Substitutions in a minibinder against a DUF2000 domain-containing protein

The target was a DUF2000 domain-containing protein from the Microgenomates group.

Target sequence: MNKSAIIINPDLPLGLLANSVACIASGLFTNGDNLVGDEIFGKNITFIPITKIPILILKPGKNTLTELCIKAQKLNLKYMAFTHEAQSTTQYEEYAKRVTGKDVNSVNLVGLGVVGEAKIVNSLVGNLAMLR

Starting binder sequence: NLDGDGSPETNRRREEVYDEAQELIWEARERLQLARTRAEESAIAREYAAKIRQLYRDNGFNVPPETQDFLNFLSELADQ

A model of the two together, with the target as the first chain:
């Protein structure tokens, strides 16, 4: 059974935090393994698909976002690394210029989304605090 | 209490209990994320603290440190 979490820098201003979570979720489920539902039809509204599984929003603990990203890579976990570089640009090409070829230690992570097998996801995020 | 027993069989059961606890923790987090009031948070916290403690009691293991950290968090929510 698949689980998903987004680990986010809790110190971001509310609008940036909300936008960051939205961007991570959008990227994380782009080619999702049948984890996005179907359209649902109301009487006079069509609801676009959302994920089939809940997404926990957590904050980092002892490990930094960079360390968590490295662990996710070692675990072969599907991940979406979201950066200050992405937040600080309005054009995708400029964002690409700032991060292309960069080592994970050379970018400023503000969030990390993960999705995968429950035991593997729990090994990464199982004891992280909730964003409150 | 089986925590001092390092046999392969006891270690397997300890891991199984830990995995069951992690599922309860995940469920608690999901429900807490949807809570709209402090009363809802407190009720959920009490429910899952009881379930996690019972799981370890039933199996004769001490609560691990990271699980105890989560139980402490639940206790704070229950007492608010």
């Amino acid at each position: 059974m698949n689980k998903s979490a987004i680990i986010i820098n809790p110190d971001l201003p509310l609008g940036l935090l909300a936008n960051s979570v939205a961007c991570i979720a959008s990227g994380l489920f782009t080619n999702g393994d049948n984890l996005v539902g179907d359209e649902i039809f109301g009487k006079n509204i069509t609801f676009i698909p959302i994920t089939k599984i809940p997404i926990l929003i957590l904050k980092p603990g002892k490990n930094t976002l960079t360390e968590l990203c490295i662990k996710a890579q070692k675990l072969n976990l599907k991940y979406m690394a979201f950066t200050h570089e992405a937040q600080s640009t309005t054009q995708y090409e400029e964002y690409a210029k700032r991060v292309t070829g960069k080592d994970v230690n050379s970018v400023n992570l503000v969030g990390l989304g993960v999705v995968g097998e429950a035991k593997i996801v729990n090994s990464l995020v199982g004891n992280l605090a909730m964003l409150r | 209490n089986l925590d001092g027993d390092g046999s392969p069989e006891t270690n397997r059961r300890r891991e199984e209990v830990y995995d069951e606890a992690q599922e309860l923790i995940w469920e608690a987090r999901e429900r807490l994320q949807l809570a709209r009031t402090r009363a809802e948070e407190s009720a959920i916290a009490r429910e899952y603290a009881a379930k996690i403690r019972q799981l370890y009691r039933d199996n004769g293991f001490n609560v691990p440190p990271e699980t105890q950290d989560f139980l402490n968090f639940l206790s704070e929510l229950a007492d608010q």

All structures and binding changes described here were predicted by computation, and none was checked by experiment.

The first design, I25L/E41M/F73L, was predicted to diminish binding. In binder helix 2, E41 had formed a salt bridge with target R132, which neutral methionine could not keep. In helix 3, F73 had rested against target M130 and R132, whereas the smaller leucine only grazed A129. Position 25 in helix 1 brushed target G126 with either side chain. The lost charge pair and aromatic packing were both plausible causes, and the starting sequence remained the parent.

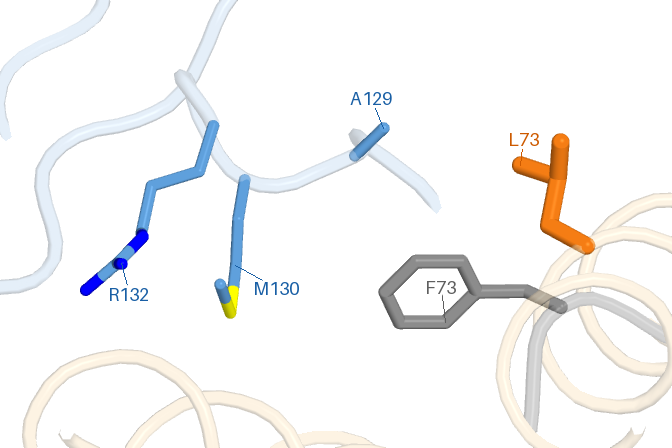
Binder F73L near target A129, M130 and R132, with the old side chain in gray, the new one in orange and target residues in blue. Throughout, dashed lines are the polar contacts of just the one model drawn; some don't hold up in repeat predictions, and the text doesn't count them.

Q33A, in helix 1, gave a predicted loss. The glutamine had hydrogen-bonded to the backbone of target I55 and I57 and packed against L56, where a loop runs into a strand. Alanine has no side-chain amide and made only glancing contact with target L56 and M130. Binder W26 and R29 also lost their contacts with target V125, and new contacts with N127 apparently did not compensate.

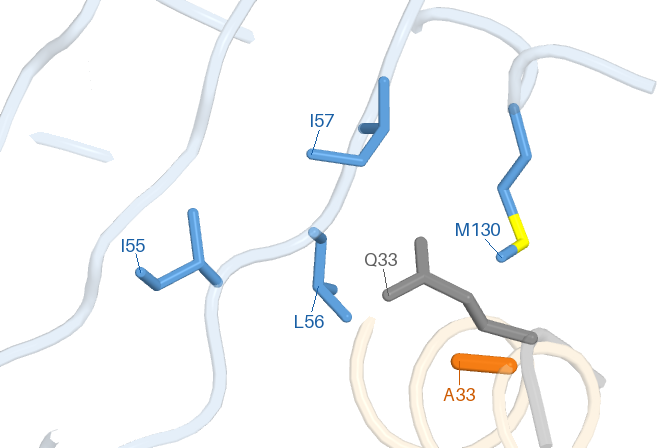
Binder Q33A beside target I55, L56, I57 and M130.

With W26F/Q33A/Y56A, predicted binding was sharply reduced, and the binder could not be placed reliably on the target. W26, in helix 1, had covered target K3, S4, L56, V121 and V125, bridging strand and helix residues with a ring system larger than phenylalanine's. Binder Y56, in helix 2, had made no lasting target contact. The result was more severe than Q33A alone, but the shares of the other two substitutions could not be separated.

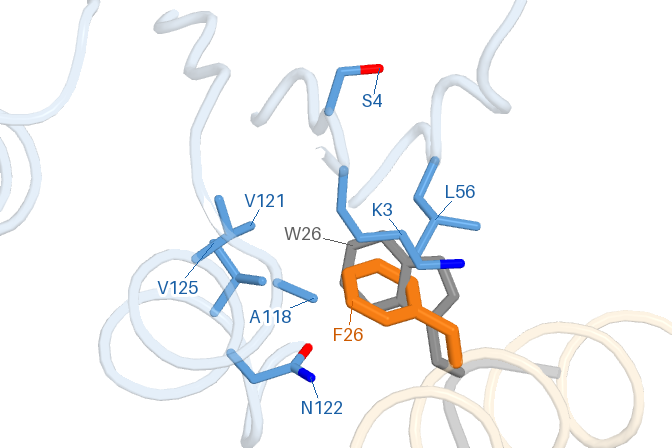
Binder W26F with target K3, S4, L56, V121 and V125 among the residues drawn.

N1S left predicted binding essentially unchanged. Neither asparagine nor serine at the binder's N-terminus made a steady contact with the target, and the parent was kept.

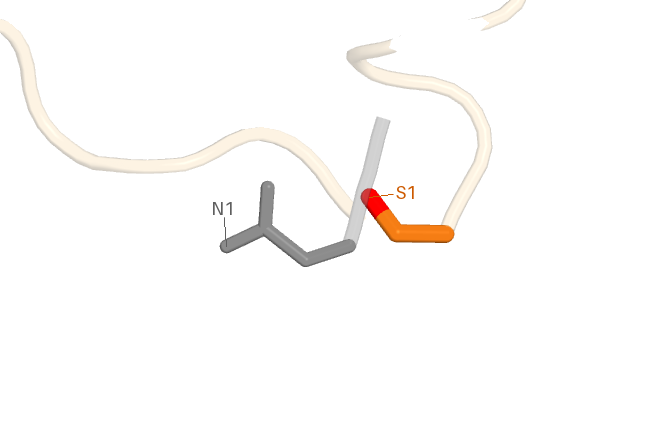
Binder N1S, with no target residue near enough to draw.

Predicted binding was improved by E30L/L32A/R53E. In helix 1, leucine took over the packing of E30 against target P54 and L56, plausibly a better match for that nonpolar patch than a carboxylate. L32A gave up most of its contact with target M130, and position 53 in helix 2 stayed clear of the target. Elsewhere, binder Y18 and Q22 gained hydrogen bonds to target N127, and Q22 settled against G126, while W26 lost contact with V125. No single substitution could be credited, and all three were carried forward in the new parent.

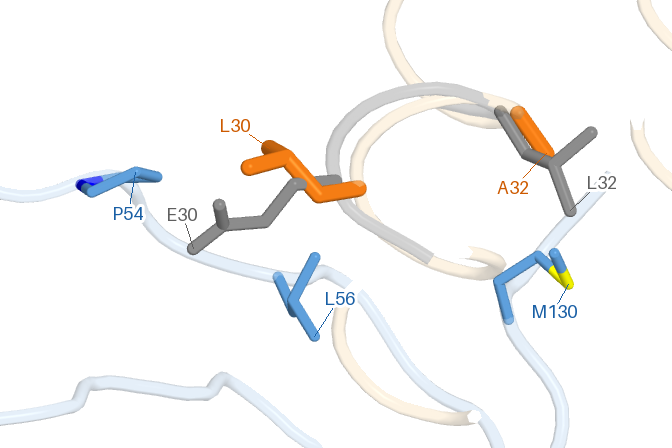
Binder E30L and L32A with target P54, L56 and M130.

L30V made little difference to predicted binding. Valine packed against target P54 and L56 as leucine had, suggesting that either aliphatic side chain could serve there. Binder L77 lost its packing on target M130 at no evident cost. The parent kept L30.

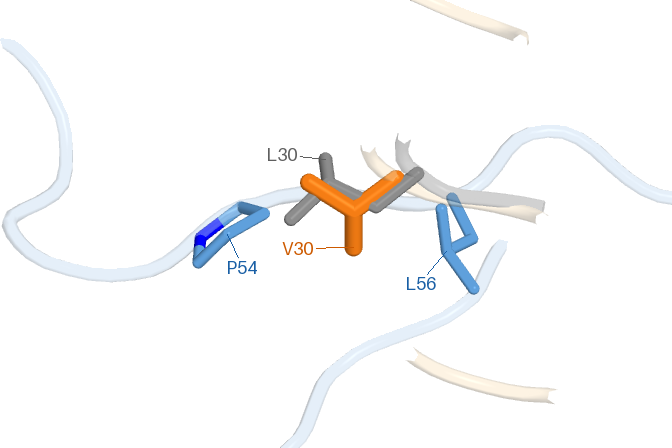
Binder L30V next to target P54 and L56.

A28G/R29Y/R38E produced a large predicted loss. R29, in helix 1, had hydrogen-bonded to the backbone of target V125, G126 and L128. Tyrosine still packed against target L56, L58 and M130 and added A129, but made none of those bonds, and the contacts of binder Y18 and Q22 with target G126 and N127 also disappeared. Glycine at 28 gave up a faint touch on target M130 and may have loosened the helix. R38E, in helix 2, removed a positive charge from beside target R132 but formed no salt bridge. The missing backbone bonds were a likely contributor, though their effect was not isolated.

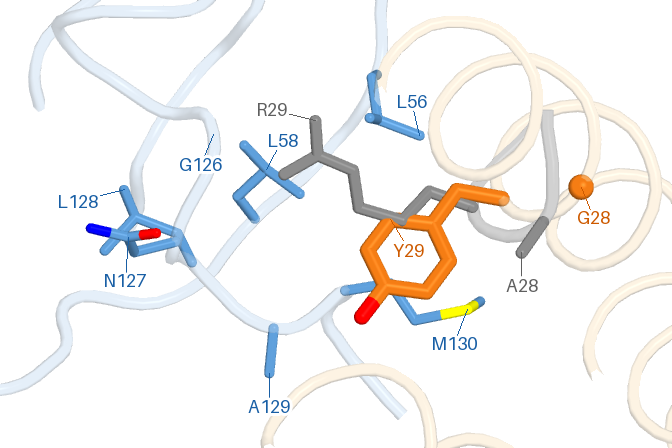
Binder R29Y and A28G with target L56, L58 and the stretch from G126 to M130.

L77Y, in helix 3, was predicted to diminish binding. Leucine had packed against target M130 and R132, and tyrosine kept only R132. That alone was a poor explanation, since the same M130 contact had vanished harmlessly with L30V. Binder Y18 and Q22 also lost their hold on target G126 and N127, so the bulkier ring may have shifted how the binder sat.

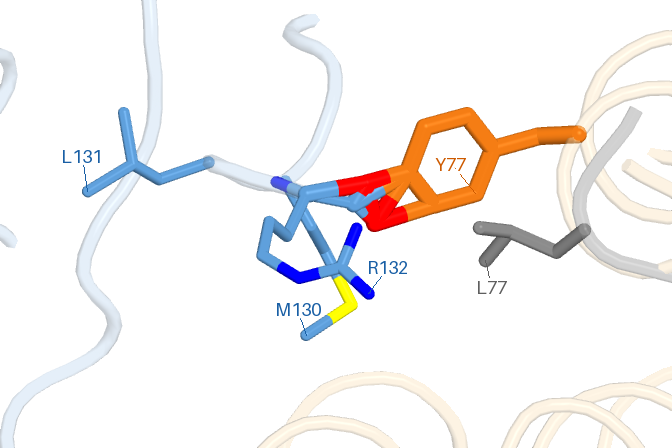
Binder L77Y beside target M130, L131 and R132.

For Q22R/E23F/L30F, predicted binding was greatly reduced and no dependable bound arrangement emerged. All three positions lay in helix 1. Q22 had contacted target G126 and N127, E23 had formed a salt bridge with K3 and a hydrogen bond with N122, and L30 had packed on P54 and L56. Phenylalanine at 23 could supply neither polar interaction, and the larger side chains at 22 and 30 may have crowded the interface, but the cause could not be narrowed further.

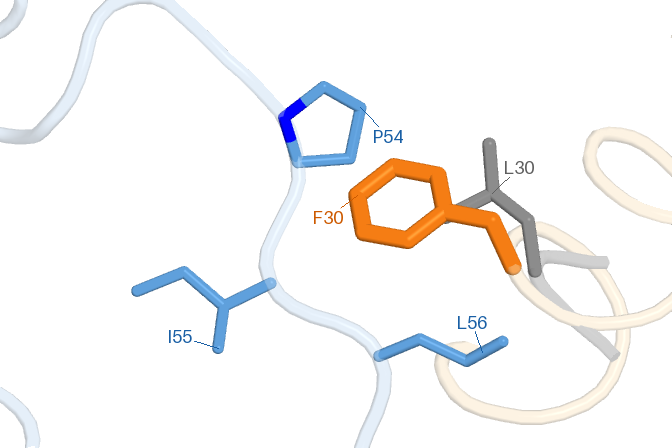
Binder L30F with target P54, I55 and L56.

W26Q by itself brought a large predicted loss, again without a credible placement on the target. In the parent, the tryptophan had lain against target K3, L56 and V121. A flexible, polar glutamine offers little of the indole's flat, nonpolar surface. Together with the earlier design containing W26F, this suggested that the site depended on a large aromatic side chain.

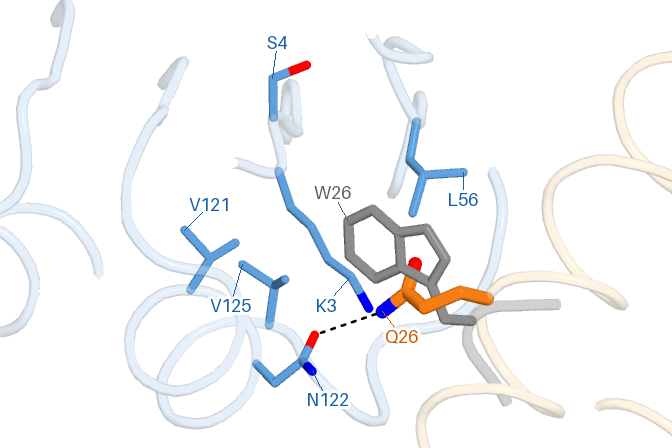
Binder W26Q among target K3, S4, L56, V121, N122 and V125.

R29N was predicted to boost binding. Arginine had bonded to the backbone of target V125, G126 and L128, while asparagine bonded to that of L128 and M130 and packed against L56, A129 and M130. Binder I25, W26 and A32 gained packing on target N127, A5 and M130, respectively, although Q22 lost its bond to N127, W26 left V121 and F73 left R132. A short amide can both donate and accept hydrogen bonds, and it may have let helix 1 sit closer to the target's C-terminal loop. This reading also fitted the design containing R29Y, which had packed there without bonding to the backbone. R29N joined the parent.

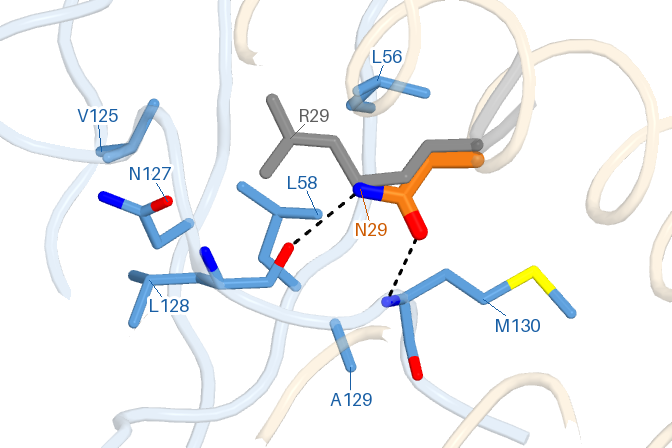
Binder R29N with target L56, L58, V125 and N127 through M130.

Y18F/I25L/R38M reduced predicted binding. In helix 1, phenylalanine lacked the hydroxyl with which Y18 had bonded to target N127, and leucine at 25 only skimmed the same residue, where isoleucine had packed. R38M removed the like charge near target R132, but binder E41 also lost its packing there. The looser contact with target N127 was a reasonable, though unproven, explanation.

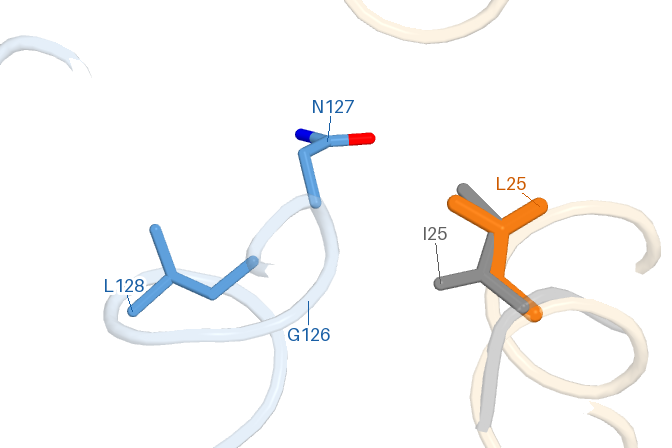
Binder I25L near target G126, N127 and L128.

A steep predicted loss followed E23N/Q33K/E66K, and the binder's position on the target became uncertain. E23N removed the charge that had paired with target K3. Q33K replaced the amide bonded to the backbone of target I55 and I57 with an amine that cannot accept hydrogen bonds. E66K reversed the charge of a helix 3 residue that had packed on target N127. All three made the binder more positive, which may have been unfavorable at a site containing target K3, K119 and R132.

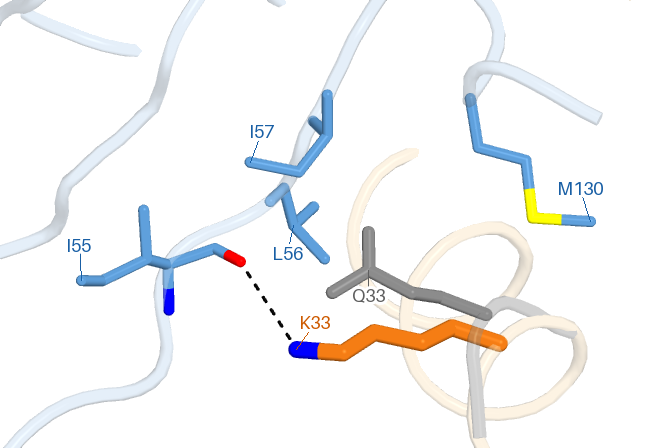
Binder Q33K with target I55, L56, I57 and M130.

Q33A, now made in the parent containing N29, left predicted binding about the same. Alanine again gave up the bonds to target I55 and I57, and binder N29 lost its packing on L56, while binder Q22 and T67 gained hydrogen bonds to target N122 and N127, respectively. Since this substitution had caused a predicted loss in the starting design, the value of Q33 appeared to depend on the surrounding interface. It was retained in the parent.

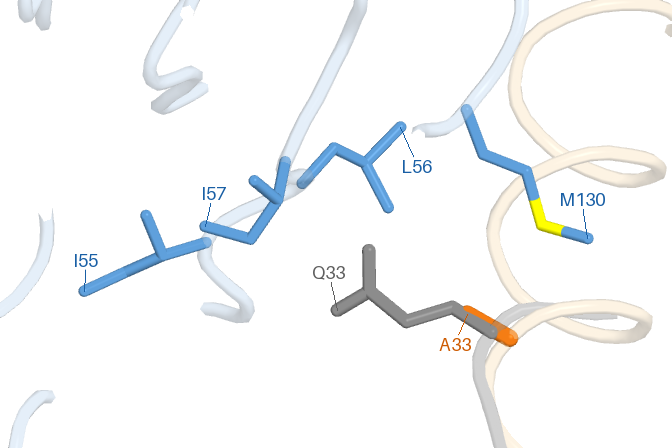
Binder Q33A shown against target I55, L56, I57 and M130.

Y18E/E41W/F73H was predicted to diminish binding severely. Glutamate at 18 lost the hydrogen bond to target N127. Tryptophan at 41 still packed on target R132 but could not form the salt bridge, and the more polar histidine at 73 kept A129 while losing M130. These losses ran along the target's C-terminal loop. They echoed earlier designs that had altered the same three positions, although none of the three had been changed alone.

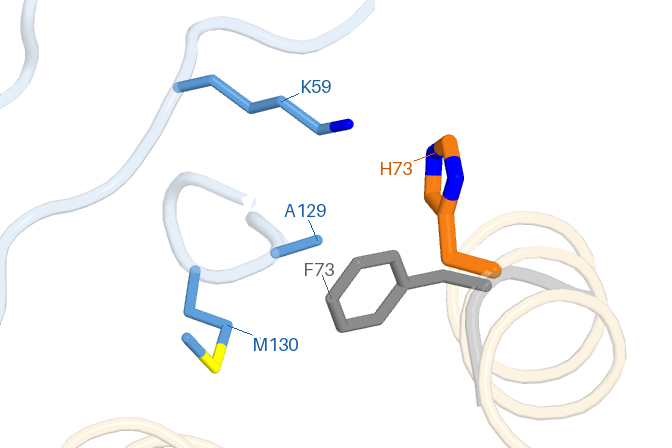
Binder F73H near target K59, A129 and M130.

With Q33L, predicted binding was reduced. Leucine made no backbone hydrogen bonds and only brushed target I55, L56 and M130, and binder N29 lost its packing on L56. Alanine had given up the same interactions in this parent without a predicted penalty, so the contacts did not explain the difference. A bulky nonpolar group may simply have fitted poorly beside the exposed target backbone.

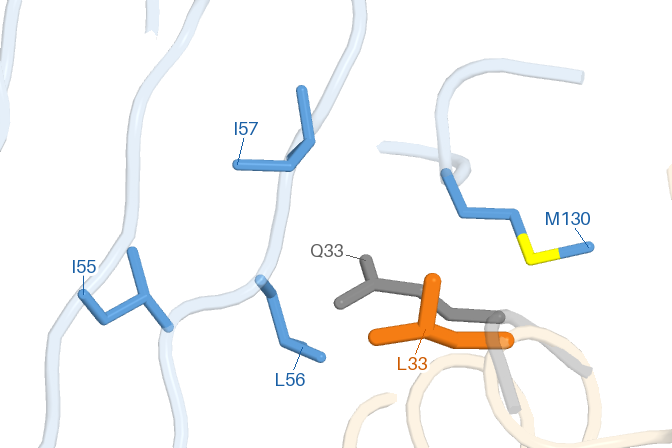
Binder Q33L alongside target I55, L56, I57 and M130.

The best design overall was R29N/E30L/L32A/R53E. Its predicted binding was much improved over the starting design, and its interface was modelled with confidence.

Final binder sequence: NLDGDGSPETNRRREEVYDEAQELIWEANLRAQLARTRAEESAIAREYAAKIEQLYRDNGFNVPPETQDFLNFLSELADQ

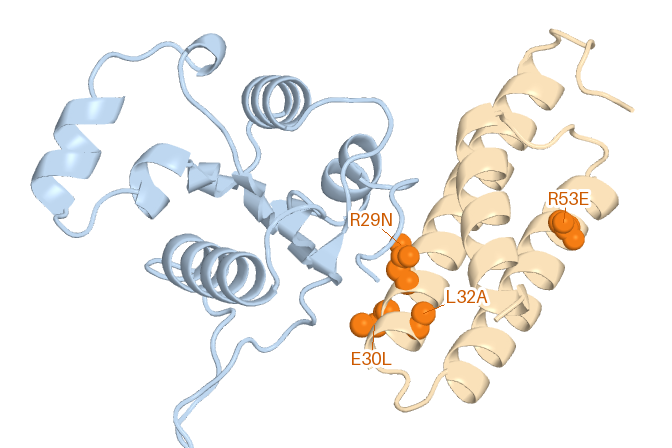
The whole final complex, with the target in pale blue, the binder in pale orange and side chains that differ from the start as orange spheres.

The predictions favored an interface carried by binder helix 1, with the clearest evidence for tryptophan at 26, against target K3, A5 and L56, and asparagine at 29, bonded to the backbone of target L128 and M130. Leucine and valine served equally at 30, beside target P54. Glutamine at 33 bonded to the backbone of target I55 and I57, with alanine tolerated only in the later parent.

The best model also paired binder D19, E23 and E41 with target K119, K3 and R132, set Y18 and I25 against target N127, and laid F70, F73 and L77 of helix 3 along the target's C-terminal loop. Support for these was less direct, coming mostly from combined substitutions or from the model alone. The predictions argued against a small polar residue at 26, leucine at 33 and tyrosine at 77. More tentatively, they disfavored tyrosine at 29, removal of the acids at 23 and 41, and replacement of Y18, I25 or F73.